# Mutating an antibody Fv against an SMI1/KNR4 family protein

The target is an SMI1/KNR4 family protein from Chitiniphilus: MEEGWGTTIFSDPAFEHLVAELHFDGNFLLLLDRDDGRDSISISFPDPAQKGAMHTRVKLSDFMSALIAAVENLNR

The starting Fv, numbered sequentially along each chain: VH: EVQLVESGGGLVKPGGSLRLSCAASGYTINVGPVHWVRQAPGKGLEWIGYINPALGRTHYNEKFKTRFTISVDKAKNSAYLQMNSLRAEDTAVYYCTRHEWDILGLAYWGQGTLVTVSS VL: DIQMTQSPSSLSASVGDRVTITCRASEDIDGYLAWYQQKPGKVPKLLIYDASKLQTGVPSRFSGTGSGTDYTLTISSLQPEDVATYFCQQLGSADPTFGQGTKLEIK

Modelled complex:
């Protein structure tokens, strides 16, 4: 089994442009889309309550900022 | 190494049904779409559709949408193509295939399974 | 659906020749084009992705170029083992359509 991080790029009919799915050890973690532009990537996550559904579509830049802030708070 | 192996092809009469299997090894089938592509004898490649196993989302070439269904069984690490109402023009070699990691291109192909639809 | 039209449908060339095969999309596909080689009796093999990037293990005599609707596969010096049918495929839409193929033979 090939393990670690993996990315699959493809066209999904729910999106106007290509998407990327990020996997770790065969587990689907998140989806990236660029329907709002190449400089405005959005990130979405699998909905734990509805199998096969996605939720929480936010801008990647906002997600990264929140993640950095959470790490800084954790290390206080 | 990643491998895909198709099976289930054979001779079937017009109007019949057949289920093809695509057994994956060397990776977890949940990782990325699995496509089905066919090739009639002496003809070109024709995209049938795909399944994105992570989302359970399928998408089909409109030509096949009413007769063909793609599914996945994660426990068996396998994808399937259910073909109904088969016609002579469905005679072809059927491939399952998937993208190379991080690129937009179908790099992994099975050896194909032949379906012959004939009276 | 985006239609992909290859030219020529077939061609014959001599060993050492420079060979070009073209692929035209019915609308702009933003460089999301792959080229495949299918040798007689074999399965398709990915040669080129993103119009111009060589897949691992593909000989450097193969190259791709193009943008928008017009794309070209080039074999800089044809070898006997390059006898095959070549297919383009657009992957910029949910319906990743193939061209009809170009059969390449050695004179």
């Amino acid at each position: 089994m090939e393990e670690g991080w993996g990315t699959t790029i493809f066209s999904d009919p729910a999106f106007e442009h290509l998407v990327a799915e990020l996997h770790f050890d065969g587990n689907f973690l998140l989806l990236l889309d660029r329907d709002d532009g190449r400089d405005s990537i959005s990130i979405s996550f699998p909905d734990p309550a509805q199998k096969g559904a996605m939720h929480t579509r936010v801008k990647l830049s906002d997600f990264m900022s929140a993640l950095i802030a959470a790490v800084e708070n954790l290390n206080r | 190494e990643v491998q895909l192996v198709e099976s289930g092809g054979g001779l079937v009469k017009p109007g019949g049904s057949l289920r093809l299997s695509c057994a994956a090894s060397g990776y977890t089938i949940n990782v990325g779409p699995v496509h089905w592509v066919r090739q009639a004898p002496g003809k070109g490649l024709e995209w049938i559709g795909y399944i994105n196993p992570a989302l359970g989302r399928t998408h089909y070439n409109e030509k096949f949408k009413t007769r063909f269904t793609i599914s996945v069984d994660k426990a068996k690490n396998s994808a399937y193509l259910q073909m109904n109402s088969l016609r002579a023009e469905d005679t072809a070699v059927y491939y399952c295939t998937r993208h190379e990691w991080d690129i937009l291109g179908l790099a992994y192909w099975g050896q194909g399974t032949l379906v012959t639809v004939s009276s | 659906d985006i239609q992909m039209t290859q030219s020529p449908s077939s061609l014959s060339a001599s060993v050492g020749d420079r060979v070009t095969i073209t692929c035209r999309a019915s609308e702009d596909i933003d460089g999301y084009l792959a080229w495949y080689q299918q040798k007689p009796g074999k399965v398709p093999k990915l040669l080129i992705y993103d119009a111009s990037k060589l897949q691992t293990g593909v000989p450097s005599r193969f190259s791709g170029t193009g943008s928008g609707t017009d794309y070209t596969l080039t074999i800089s010096s044809l070898q006997p083992e390059d006898v095959a049918t070549y297919f383009c495929q657009q992957l910029g839409s949910a319906d990743p359509t193939f061209g009809q193929g170009t059969k390449l033979e050695i004179k």

All structures here are computed rather than measured, so every binding effect is a prediction.

## VH N52K

In the model, does N52K in CDR-H2 tighten or loosen the complex?

Result: Neither, so the starting Fv remains the working design.

Asn52 rests against target Phe10 and hydrogen-bonds to Glu21. Lysine forms salt bridges with target Asp12 and Glu21 and bonds to the Ser11 backbone. However, VH Leu104 loses target Ile9 and Leu18, which may offset the gains.

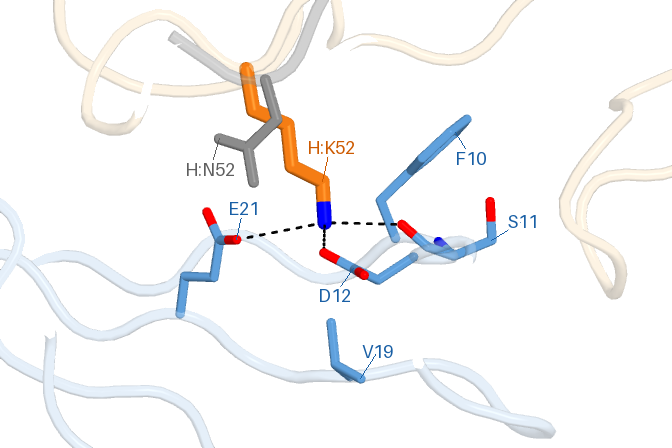
VH N52K near target Phe10, Asp12 and Glu21, with the old side chain gray, the new one orange and target residues blue. In every panel, a dashed line is a polar contact in that particular model; some don't hold up in repeat predictions, and the text doesn't count them.

## VH L55R

Which way does predicted affinity move with L55R in CDR-H2?

Result: Upward, and this becomes the working design.

Leu55 lies against target Phe28 and Met54. Arginine keeps both, adds Leu31 and takes over the Asp12 salt bridge from VH Arg57. A long, greasy stem with a positive tip seems to suit this hydrophobic patch beside an acid.

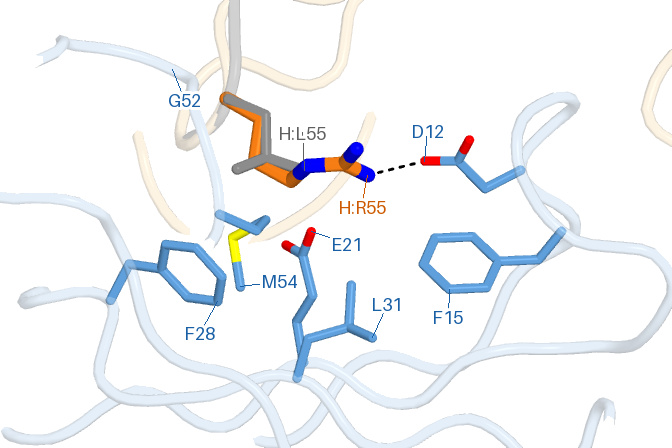
VH L55R among target Asp12, Phe28, Leu31 and Met54.

## VH R55W

After R55W at that same position, how well is the Fv expected to bind?

Result: Probably less well than before, so Arg55 stays.

Tryptophan covers the same hydrophobic patch, adds target Ala53 and hydrogen-bonds to Glu21. It cannot form the Asp12 salt bridge, which returns to VH Arg57. Hydrophobic coverage apparently does not replace a charge at position 55.

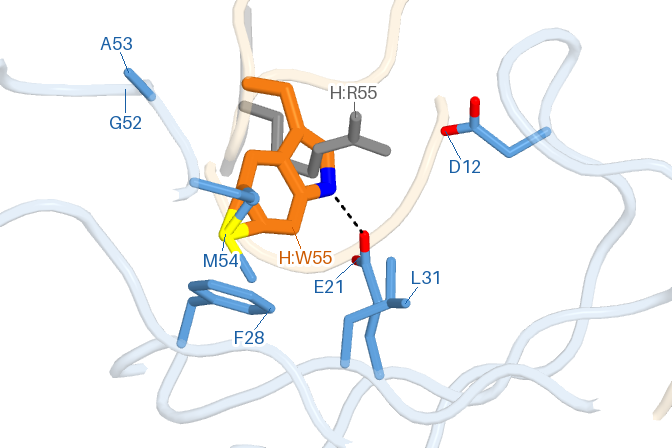
VH R55W among target Asp12, Glu21, Phe28 and Met54.

## VH R55Q

Claim: the R55Q variant and the working design bind about equally in the model. True or false?

Result: False; the variant is predicted to bind worse and is dropped.

Glutamine hydrogen-bonds to target Glu21 and keeps Met54, but gives up Phe28, Leu31 and the Asp12 salt bridge, which again passes to VH Arg57. Of the residues tried here, only arginine combines charge with hydrophobic contact, the likely source of its advantage.

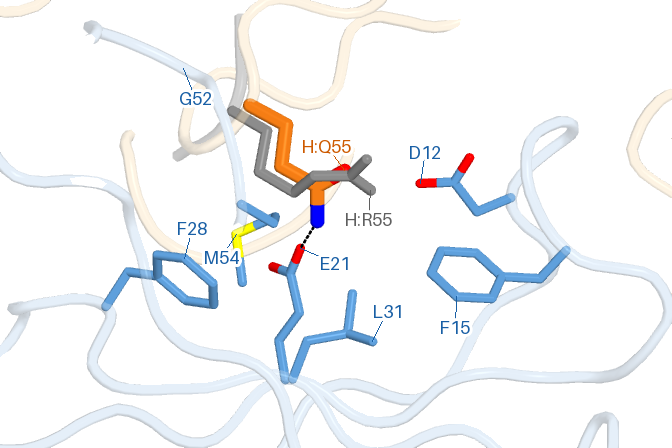
VH R55Q near target Glu21, Phe28, Leu31 and Met54.

## VH G56D

Would you expect G56D in CDR-H2 to make a better or a worse binder?

Result: A better one, by prediction, and Asp56 joins the working design.

Gly56 has no consistent target contact, and aspartate only grazes target Lys51 and Gly52. Elsewhere, VH Trp101 gains contact with target Gly6. Replacing flexible glycine may steady the loop, though the contacts do not establish this.

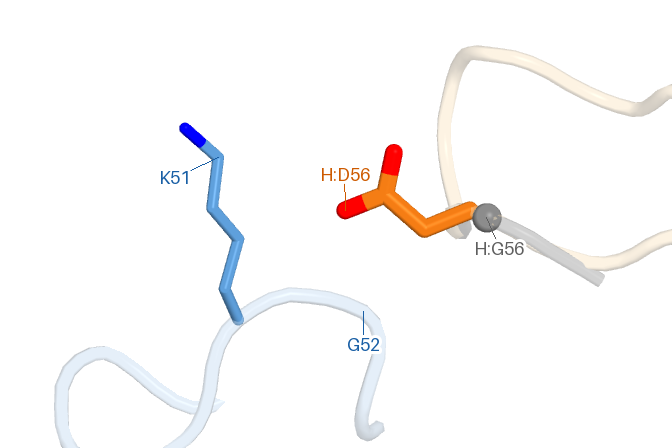
VH G56D beside target Lys51 and Gly52.

## VH Y27R

Is the Y27R variant, mutated in CDR-H1, predicted to bind more tightly than the working design?

Result: Yes, more tightly, and Arg27 is carried forward.

Tyr27 skims target Met1 and Glu3, while arginine skims Glu2. VH Trp101 trades target His23 for Thr7, and VH Val31 loses target Phe28. A positive charge may suit the target's acidic N-terminus, but no salt bridge appears, so the cause is uncertain.

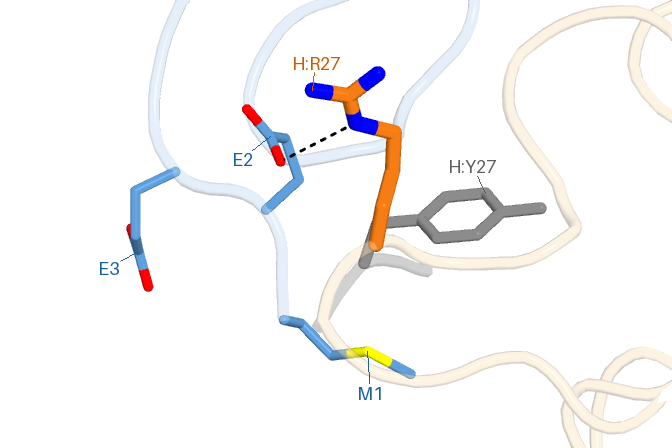
VH Y27R near target Met1, Glu2 and Glu3.

## VH W101Q

Does W101Q in CDR-H3 tighten or loosen the modelled complex?

Result: It loosens the complex, so Trp101 stays.

Tryptophan lies across target Gly6 and Thr7, whereas glutamine holds only Gly6. VH His99 gains target Phe10, apparently without compensating. A broad ring probably covers this stretch of strand better than a slim polar chain.

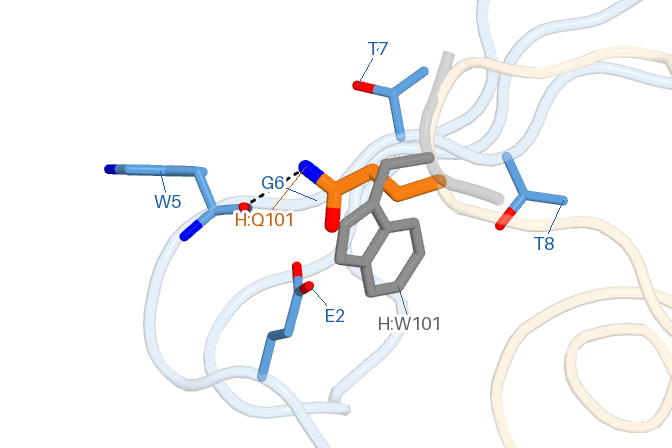
VH W101Q against target Gly6 and Thr7.

## VH A54V

Where does computed affinity go with A54V in CDR-H2?

Result: Nowhere; it stays about level, and Ala54 is kept.

Both residues touch target Phe28. Valine also reaches Glu21, and VH Arg55 gains a salt bridge with that acid. There seems to be room for a slightly larger side chain, but no reward.

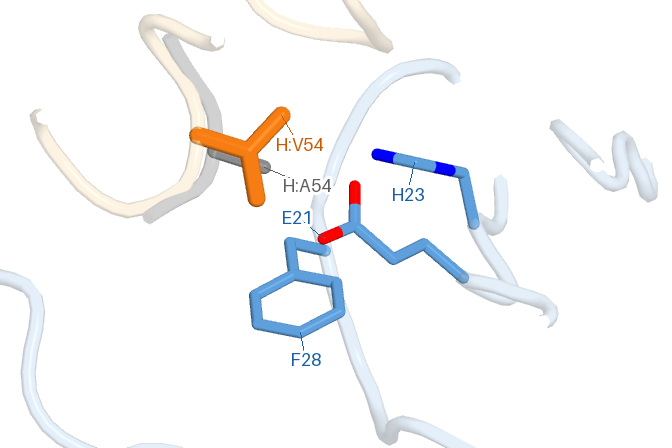
VH A54V beside target Glu21 and Phe28.

## VH T28S

With T28S in CDR-H1, how well should the Fv bind in the model?

Result: Probably about as well as before, so Thr28 remains.

Threonine only brushes target Gly26, and serine makes no lasting contact. The lost methyl group presumably contributes little at this edge of the interface.

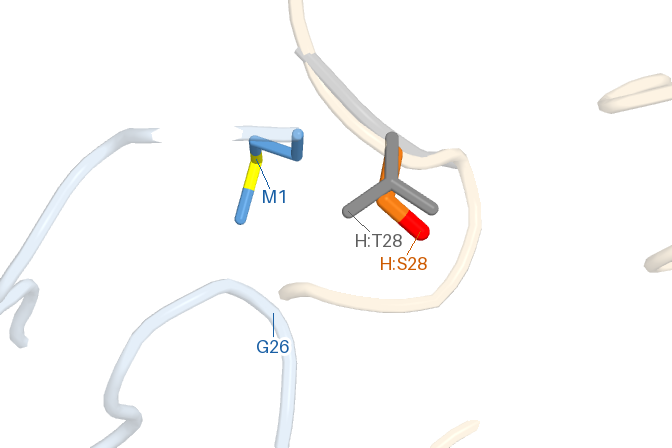
VH T28S near target Met1 and Gly26.

## VH D56E

True or false: D56E in CDR-H2 leaves predicted binding about equal to the working design's?

Result: True, about equal, and Asp56 stays.

The longer glutamate settles against target Lys51 and Gly52, which aspartate only grazes, while VH Arg55 loses target Leu31. Neither acid forms a salt bridge with Lys51, and the extra reach brings no evident benefit.

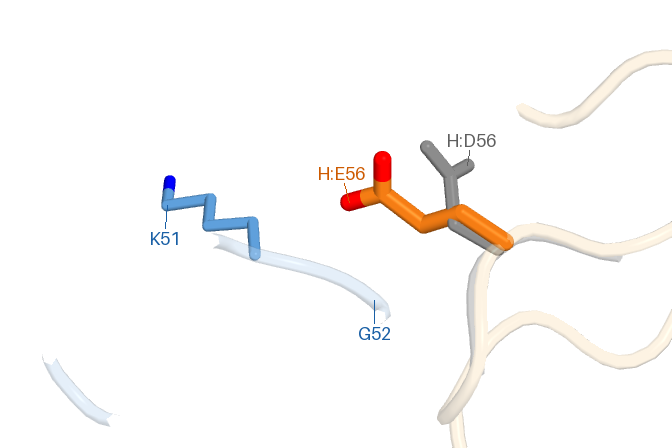
VH D56E beside target Lys51 and Gly52.

## VH L104N

How would you assess L104N in CDR-H3: a better or a worse predicted binder?

Result: Neither; it stays comparable, and Leu104 is retained.

Leucine nestles against target Ile9 and Leu18, while asparagine keeps only Leu18. A polar residue might seem a poor partner for these greasy side chains, but the Ile9 contact appears dispensable here.

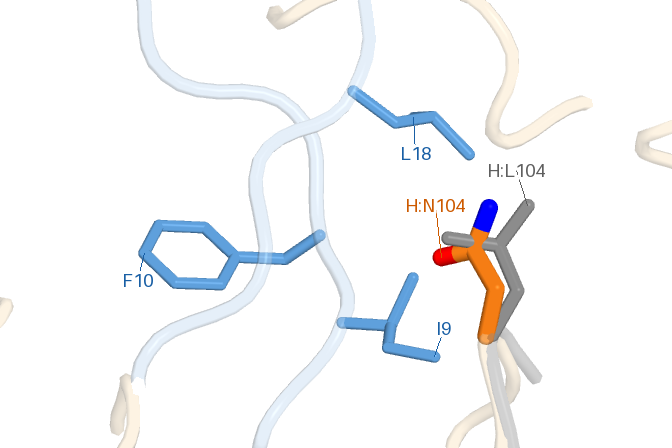
VH L104N near target Ile9 and Leu18.

## VH D56Y

Does the D56Y variant in CDR-H2 bind more tightly than the working design in the model?

Result: No, about as tightly, so Asp56 stays again.

Tyrosine makes fuller contact with target Lys51 and Gly52, and VH Arg55 gains a salt bridge to target Glu21. Since a neutral ring matches either acid, the earlier gain probably comes from replacing glycine rather than adding negative charge.

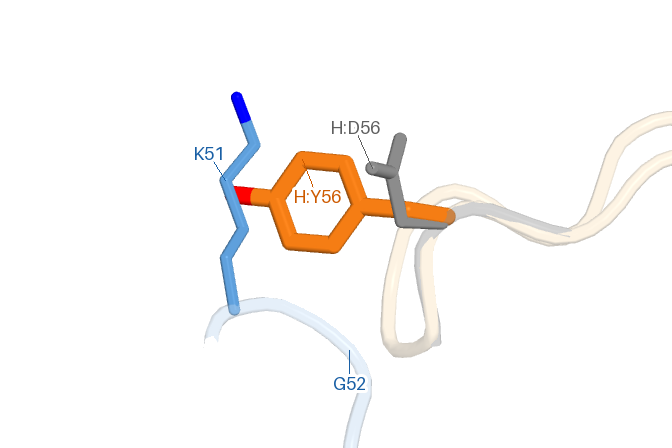
VH D56Y beside target Lys51 and Gly52.

## VL S93V

Does S93V in CDR-L3 make the computed complex tighter or looser?

Result: Neither, and the working design keeps Ser93.

Serine and valine both make only glancing contact with target Ser11, so polarity probably matters little here. The salt bridge from VH Arg55 to target Glu21 appears again without a predicted benefit.

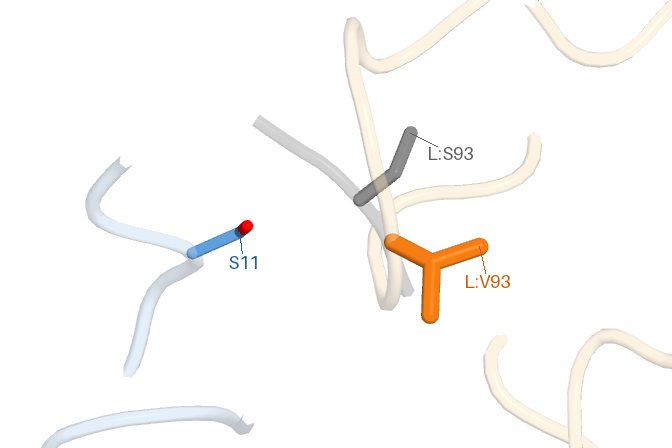
VL S93V beside target Ser11.

## VH Y50M

In which direction does Y50M in CDR-H2 shift predicted affinity?

Result: It stays roughly put, and Tyr50 remains.

Tyrosine leans on target Phe10 and hydrogen-bonds to the Ser11 backbone. Methionine loses both interactions and merely brushes Ser11 and Pro13. The contacts do not explain why this costs so little.

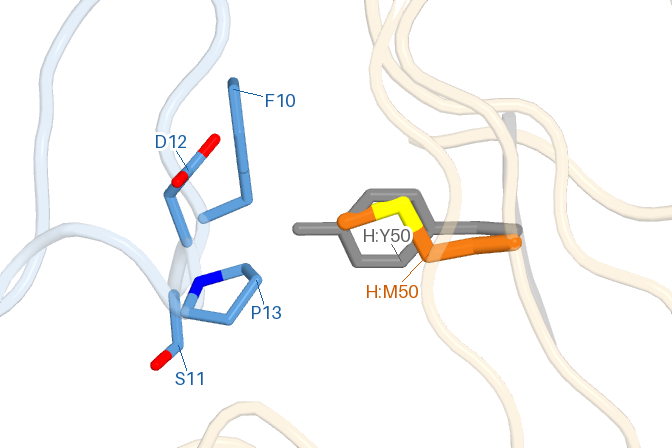
VH Y50M near target Phe10, Ser11 and Pro13.

## VH N52Y

After N52Y in CDR-H2, how well is the Fv predicted to bind?

Result: Probably less well than before, so Asn52 stays.

Like asparagine, tyrosine touches target Phe10 and hydrogen-bonds to Glu21. Despite some gains elsewhere, VH Tyr50 loses its bond to target Ser11, VH Arg55 loses Leu31, and VH His59 loses Pro13. The rigid ring may displace its neighbours in a way flexible lysine can avoid.

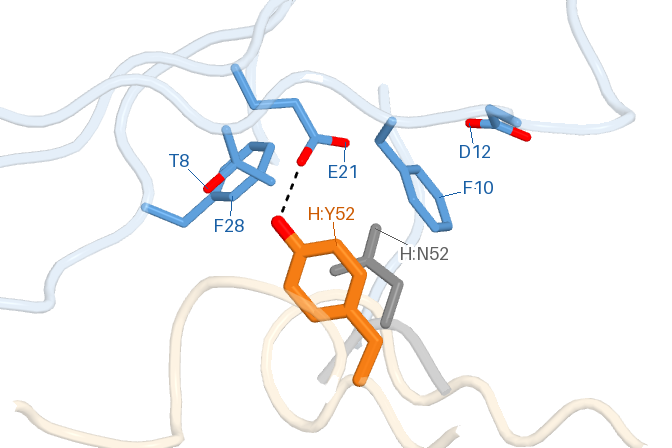
VH N52Y among target Phe10, Asp12 and Glu21.

## The final design

The best design carries VH Y27R/L55R/G56D and is predicted to bind far better than the start, with a confidently modelled interface.

Its sequence: VH: EVQLVESGGGLVKPGGSLRLSCAASGRTINVGPVHWVRQAPGKGLEWIGYINPARDRTHYNEKFKTRFTISVDKAKNSAYLQMNSLRAEDTAVYYCTRHEWDILGLAYWGQGTLVTVSS VL: DIQMTQSPSSLSASVGDRVTITCRASEDIDGYLAWYQQKPGKVPKLLIYDASKLQTGVPSRFSGTGSGTDYTLTISSLQPEDVATYFCQQLGSADPTFGQGTKLEIK

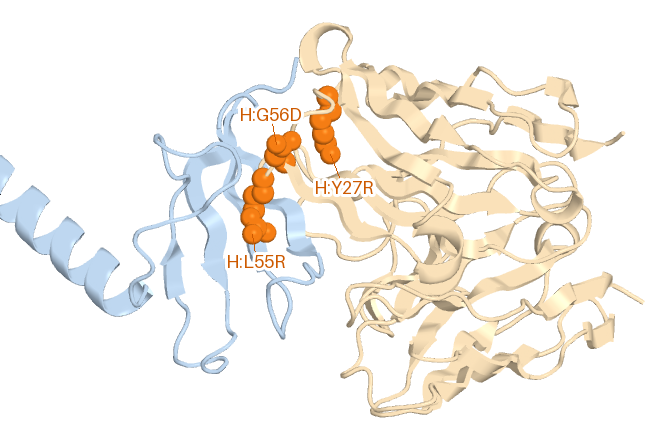
The final complex, with the target pale blue, the Fv pale orange and the side chains changed from the start as orange spheres.

## What this target wants

The predictions favor arginine at VH 55, pairing with target Asp12 while lying across Phe28, Leu31 and Met54. They also favor tryptophan at VH 101 over target Gly6 and Thr7, and asparagine or lysine at VH 52 to engage target Glu21. At the edges, arginine beats tyrosine at VH 27, and aspartate, glutamate or tyrosine all serve at VH 56.

Other modelled contacts go untested by mutation: VH Pro33 meets target Phe10, VL Asp30 and Tyr32 engage target Arg38, and the backbones of VH Asp102 and VL Ala94 bond to target Thr7 and Ser11, respectively.

VH 28, 50, 54 and 104 and VL 93 each tolerate the substitution tried. The predictions argue against tyrosine at VH 52, the uncharged residues tried at VH 55, glycine at VH 56 and glutamine at VH 101.